# Shaping a minibinder against a Clp R domain

The starting design is a helical minibinder of 76 residues: FDEEEKEEAERFLERVAKNGHDPSNPTAQMALKYFKGNPDFRELFAEAYKNYKDGKMSSDDFQDNLPILLIIFDDD

Its target is a Clp R domain-containing protein from Nocardiopsaceae, possibly just one domain of it: MFERFNSDARQAVINASGESERAAHGVVDDVHLLLGLLTEAAGPAAKVLHDHGASLDDLRTRVHGLSVPAAAPPRRGVLRLPRRSDHRPFTRAAKRSLEGALRAAARRRDRSIGGCHVLVALLDTEDGGARRVLADAGVDVQALRTAAEGRLGTAR

In silico complex, binder last:
């Protein structure tokens, strides 16, 4: 396999953990990966998302409003430090999205796995929330997917 | 990937897990566990390692991809 997650895709994964922390969510879900793509404003997936009306601030508000398990209560007893987690588990939907991106690049024999591979995989993950969040924001998800898919071969 | 290349990748993981032990970052130990127990991970890691050795993937890219592979195949 010559397919590797490039810096764009890797940074999106890192950013997703930060977005989960920002939202005070206990897990990294596929919707946090979506935000992670947008946080890389110069990345090709962020450009496609932006061109289709997806803004980071709007999507953050929508994702932060989702019902997810709140972070465990910080206490019982003597509080001092808020609970901090350097590691948040990834949900099944998030893992399937990352695996989907990897397998799509392998089937296409693309040079690398980029942000657009992750974006297309997010839109194709049936048990995920990314498609619904985008649709609720007024994004034409099919048009977005077609545009992102058209850029897969340029992720060199 | 032939078995010789997979064995070479395994030996690399064994060396890194032994020499680069970091209790706060058990990435190499987890990778070795998955390499031995998960055929899909074994294939993907062996291919990534060969690309790294052949100069088709930088050391930084190889090291930075491993955590993502572990995320995909881990079931915390």
């Amino acid at each position: 396999m010559f397919e590797r997650f490039n810096s764009d895709a890797r940074q999106a994964v890192i950013n997703a953990s930060g977005e989960s922390e920002r939202a005070a969510h206990g897990v990294v879900d596929d919707v946090h990966l979506l935000l992670g793509l947008l946080t890389e404003a110069a990345g090709p997936a962020a450009k496609v998302l932006h061109d289709h009306g997806a803004s980071l601030d709007d999507l953050r508000t929508r994702v932060h409003g989702l019902s997810v398990p709140a972070a465990a209560p910080p206490r019982r007893g003597v509080l001092r430090l808020p609970r901090r987690s350097d590691h948040r588990p990834f949900t099944r939907a998030a893992k399937r999205s990352l695996e989907g991106a990897l397998r799509a690049a392998a089937r296409r024999r693309d040079r690398s796995i980029g942000g657009c591979h992750v974006l297309v995989a997010l839109l194709d993950t049936e048990d995920g929330g990314a498609r619904r969040v985008l649709a609720d924001a007024g994004v034409d998800v099919q048009a977005l997917r077609t545009a992102a898919e058209g850029r897969l071969g340029t992720a060199r | 990937f032939d078995e010789e290349e997979k064995e070479e990748a395994e030996r690399f993981l064994e060396r890194v897990a032994k020499n680069g032990h970091d209790p706060s970052n058990p990435t190499a130990q987890m990778a070795l566990k998955y390499f031995k127990g998960n055929p899909d991970f074994r294939e993907l890691f062996a291919e990534a390692y060969k690309n790294y050795k052949d100069g088709k993937m930088s050391s930084d890219d190889f090291q930075d991809n491993l955590p993502i592979l572990l995320i995909i195949f881990d079931d915390d």

Binder helix 4 supplies most of the interface. Its I68, I71 and I72 cover a hydrophobic patch formed by target F5, F90 and L98, while N65 hydrogen-bonds to the backbone of F5. Nearby, binder D61 and D64 pair with target R10, and D40 on helix 3 pairs with target R103.

All structures and outcomes here are computed, with no affinity measurements behind them. Each step is compared with the working design, the best so far.

## The arginine-facing side

What does N51D + D64E do to the starting design? Predicted binding is stronger, and both replacements stay. On helix 3, N51 only grazes the target, whereas D51 hydrogen-bonds to the backbone of target F2. E64 still lies against target R10 but loses the salt bridge for now, so the new hydrogen bond is the likelier benefit.

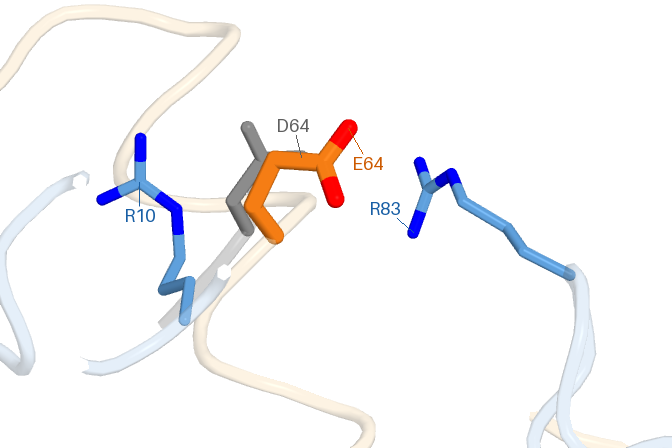
D64E is shown with target R10 and R83, with the old side chain gray, the new one orange and target residues blue. These views use one predicted model apiece and draw its polar contacts as dashes; the text follows the consensus of the predictions, so the two can differ.

How does P26Y + A48L + D61E + P67M fare? It scores above the working design and takes its place. The binder shifts: E61 gives up target R4 and keeps R10, while E64 reaches target I14 and I68 reaches V13. L48 rests on target F2 as alanine did, although hydrogen bonds from helix 3 are lost. The added hydrophobic contact may explain the gain, but no single replacement can claim it.

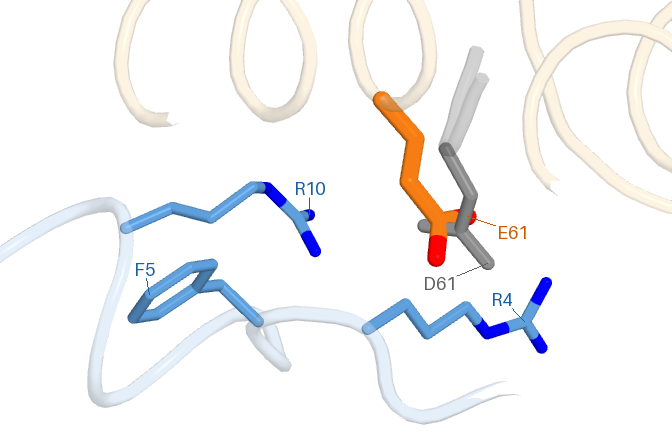
D61E is shown with target R4, F5 and R10.

## Helix 3 and the hydrophobic patch

Does A31G + K33V + D40E matter? Predicted binding is about the same, so the working design stands. E40 preserves the salt bridge to target R103. In a shifted pose, V33 and other helix 2 residues meet the target stretch from L79 to R84, while E64 leaves target I14. These changes may cancel.

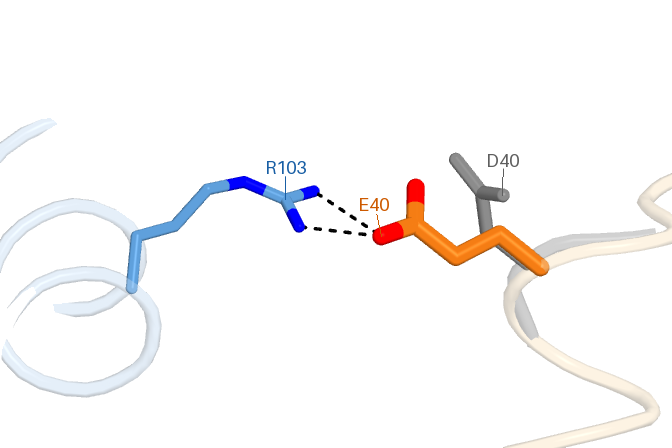
D40E is shown with target R103, the old binder laid onto the new pose.

What follows from D40N + L48I + L69V + I71D? It is expected to reduce affinity sharply and is dropped. No reliable pose emerges, so we can only reason from the old contacts. N40 lacks the charge that paired with target R103, and D71 puts a carboxylate where isoleucine covered target F90. Either could be costly.

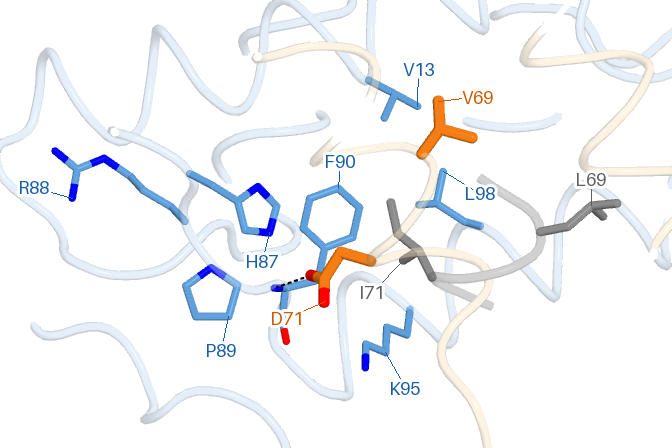
I71D and L69V are shown with target residues including F90, K95 and L98.

And N65E + I72R? Predicted binding is far weaker, with no dependable pose, and the pair is discarded. Glutamate cannot donate a hydrogen bond as the amide of N65 can. Arginine brings charge to the spot where I72 nestles against target F5, L98 and E99. Both plausibly disturb the contact around F5.

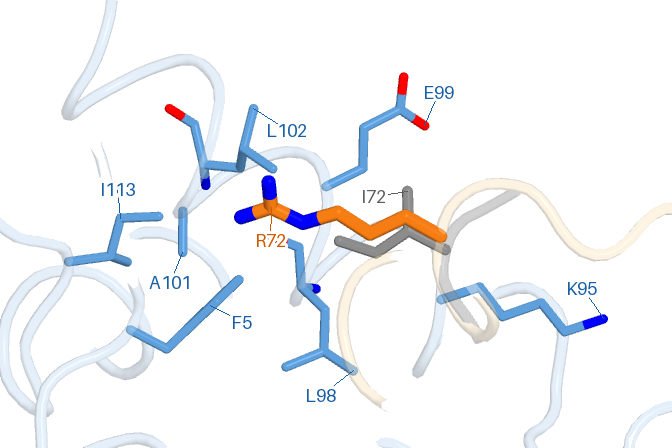
I72R is shown with target residues including F5, L98 and E99, the variant laid onto the earlier pose.

## The edges and the tail

What comes of D51W + K56E + D76T? It scores level with the working design and is not kept. D51, which by now forms a salt bridge with target R4, gives way to a tryptophan that packs against it. The backbone of E56 also hydrogen-bonds to R4, and position 76 stays marginal. This edge seems to accept more than one chemistry.

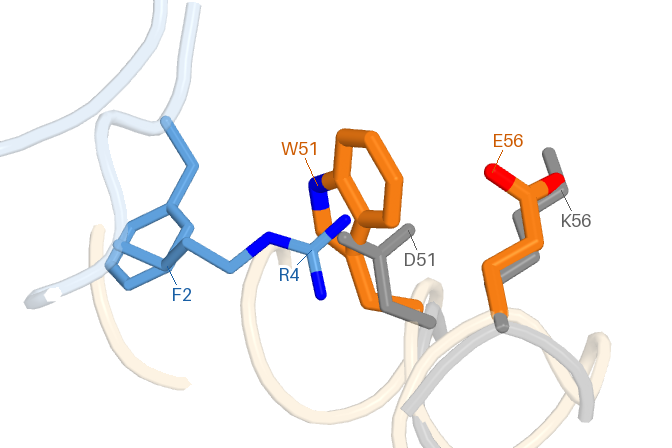
D51W and K56E are shown with target F2 and R4.

Where does Y34I + D74G + D76N lead? It is predicted to improve binding, and all three carry forward. G74 loses the salt bridge to target K95 but retains the backbone hydrogen bond. Unlike the loosely placed D76, N76 hydrogen-bonds to K95 and to the backbone of target F90. Position 34 makes no lasting contact, so a better-seated tail is a reasonable inference.

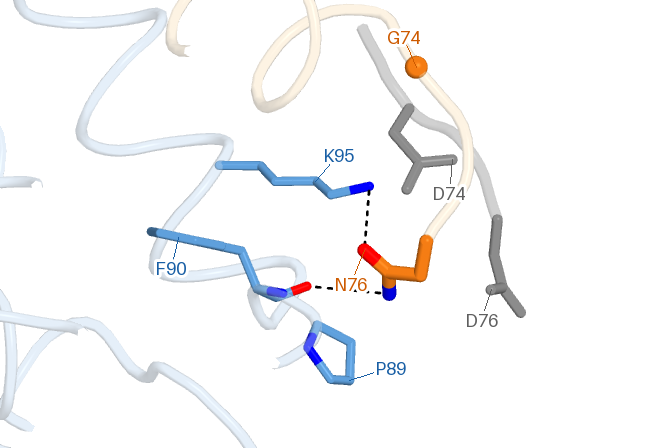
D76N and D74G are shown with target P89, F90 and K95, the old binder laid onto the new pose.

## Along helix 4

How do the conservative replacements E61D + N65D + I71V behave? The variant scores far below the working design and is set aside, its pose uncertain. Aspartate at 61 already paired with target R10 at the start. Suspicion therefore falls more on losing the amide beside target F5, or on shortening the side chain against target F90.

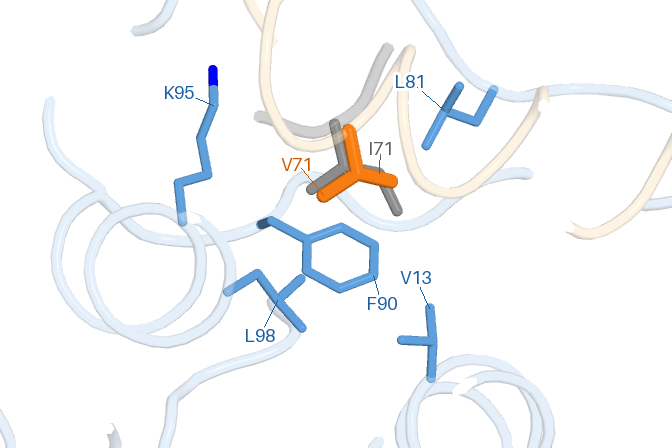
I71V is shown with target residues including V13, F90 and L98.

What about D40E + E64R + I72M? It is predicted to impair binding severely, gives no trustworthy pose and is rejected. E64 has regained its salt bridge with target R10, so arginine here would swap attraction for likely repulsion. Flexible methionine may also fit target F5 and L98 less well than branched isoleucine.

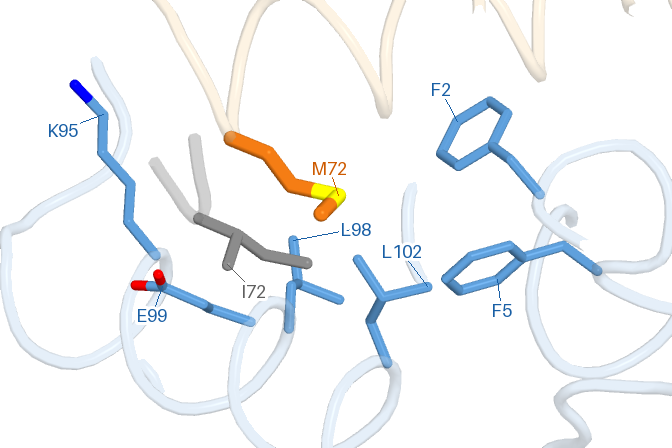
I72M is shown with target residues including F5, L98 and E99.

Does T27N + K36R + E47Q, on the neighboring helices, make a difference? Predicted binding hardly moves, and the working design is retained. Q47 packs against target F2 as E47 did, while removing a negative charge near target E3. That relief may be offset around target R4, which loses its salt bridge to D51 despite gaining other contacts.

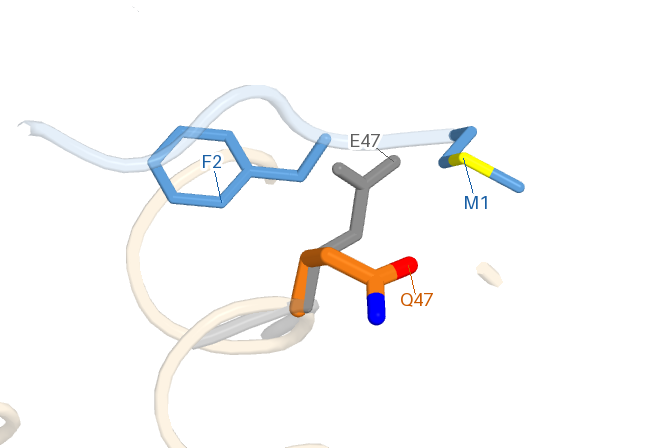
E47Q is shown with target M1 and F2.

What happens with E64F + N65E + I68V + I72R? Predicted binding is much weaker, and none is adopted. No convincing pose is found. The set repeats N65E + I72R, removes an acid from target R10 and trims the side chain touching target F5, R10 and V13. Since the repeated pair already fares badly, we learn little about the other two.

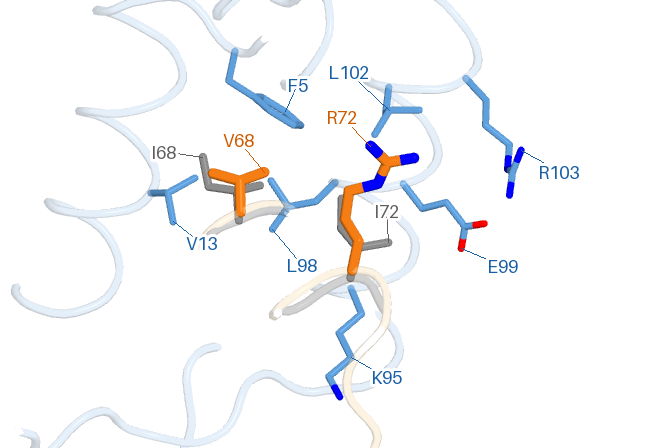
I72R and I68V are shown with target residues including F5, V13 and L98, the variant laid onto the earlier pose.

How does E61F + I71L compare? It scores well below the working design, a large loss, and is dropped. F61 still lies against target R10 but cannot form a salt bridge, and L71 still touches target F90. The missing charge is the visible difference, though leucine's shape may also cost something.

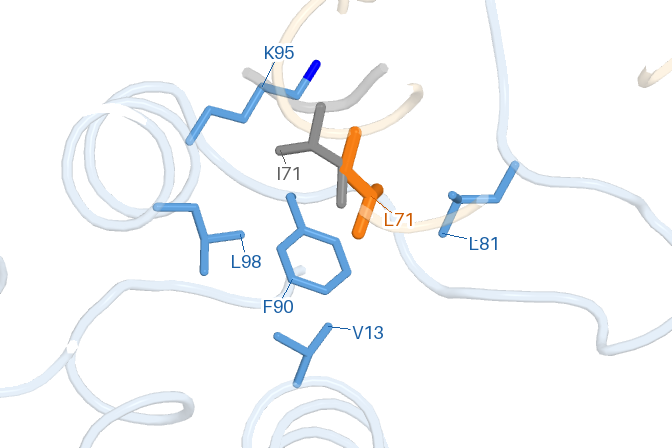
I71L is shown with target residues including V13, F90 and L98.

## The supporting helices and the rim

What is the effect of F12Y + K33V + D40E? It is expected to enhance affinity and becomes the working design. E40 keeps the bridge to target R103, and neither Y12 nor V33 holds a target contact. Elsewhere, I71 gains packing on target L98 and a backbone hydrogen bond to target K95. K33V + D40E appeared earlier in a neutral set, so Y12 or the changed background may matter.

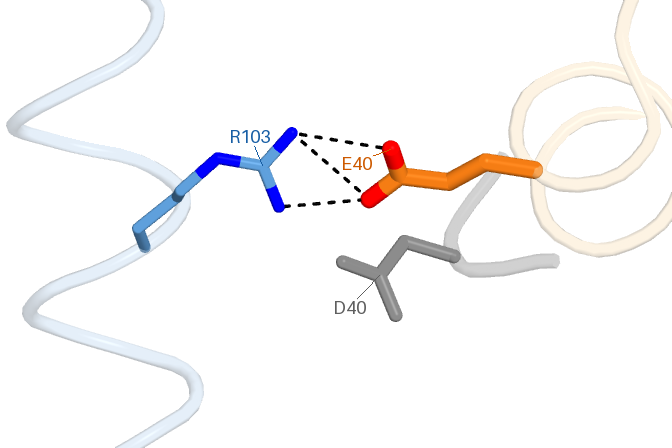
D40E is shown with target R103.

And M30K + K53Q + L70V? Predicted binding is stronger, and the three are kept. K30 gives up methionine's contact with target L81, and positions 53 and 70 stay clear of the target. Y26 now rests on target H87, while I71 loses L98. These contacts do not readily explain the gain.

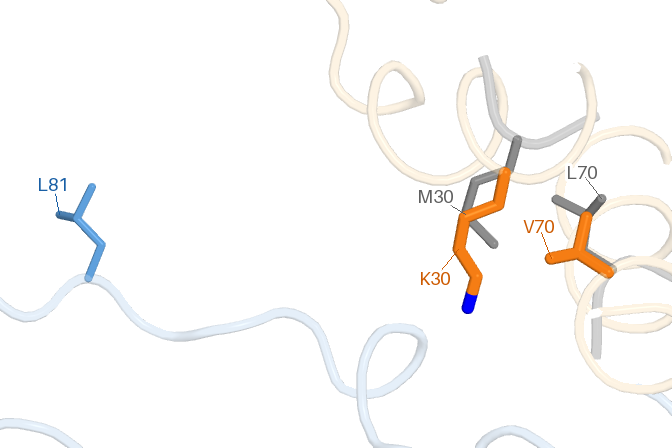
M30K and L70V are shown with target L81.

What does F1L + E61H + D75Q bring? It is expected to reduce affinity, so it is not retained. H61 contacts target R10 through a hydrogen bond in place of a salt bridge. The pose shifts, and the hydrogen bond to target K95 passes from I71 to N76. With positions 1 and 75 making little or no contact, the lost acid is the likeliest cause.

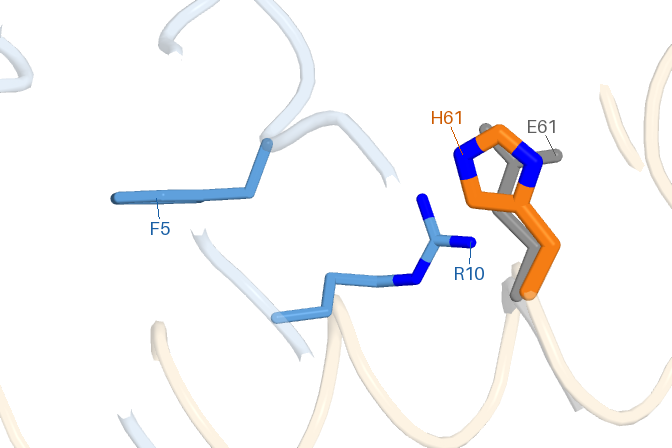
E61H is shown with target F5 and R10.

How does E61A + N65W + G74Y turn out? It is predicted to impair binding greatly and is discarded, with no reliable pose. Alanine removes a salt bridge to target R10, and tryptophan may crowd the place where N65 meets target F5. G74 only brushes target K95, so the role of Y74 is unclear.

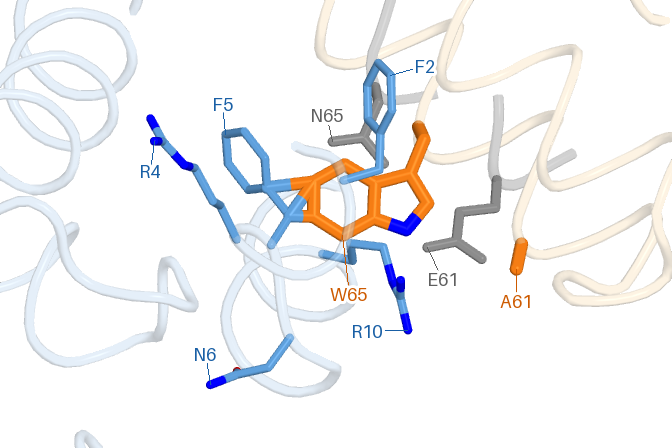
N65W and E61A are shown with target residues including R4, F5 and R10.

## What the target asks of a binder

The best design is the working design reached with M30K + K53Q + L70V: FDEEEKEEAERYLERVAKNGHDPSNYTAQKALVIFKGNPEFRELFAELYKDYQDGKMSSDEFQENLMILVIIFGDN

Its predicted binding is far stronger than that of the start, and its interface is modelled with confidence.

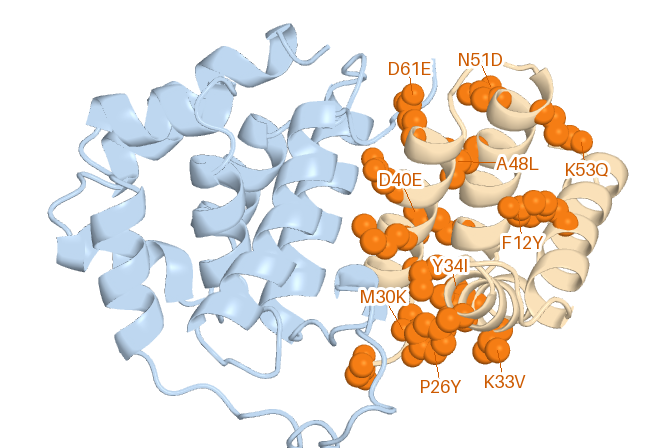
The final complex is shown with the target pale blue, the binder pale orange and side chains that differ from the start as orange spheres.

The predictions favor branched hydrophobic side chains on helix 4: I68 against target F5 and V13, I71 against F90, and I72 against F5 and L98. Beside them, they favor a small amide at 65 to bond with the target F5 backbone. Acids suit the surrounding arginines, with E61 and E64 facing target R10, E40 facing R103 and D51 facing R4. The edge at binder positions 47 and 51 appears more tolerant, and the tail can do without its acids at 74 and 76.

The predictions argue against removing the acid at 61, placing a positive charge opposite target R10, or putting charge into the hydrophobic patch. Every variant that alters N65, I68, I71 or I72 scores far lower, even with a similar side chain. Each carries other replacements too, so the evidence favors preserving these four as a group.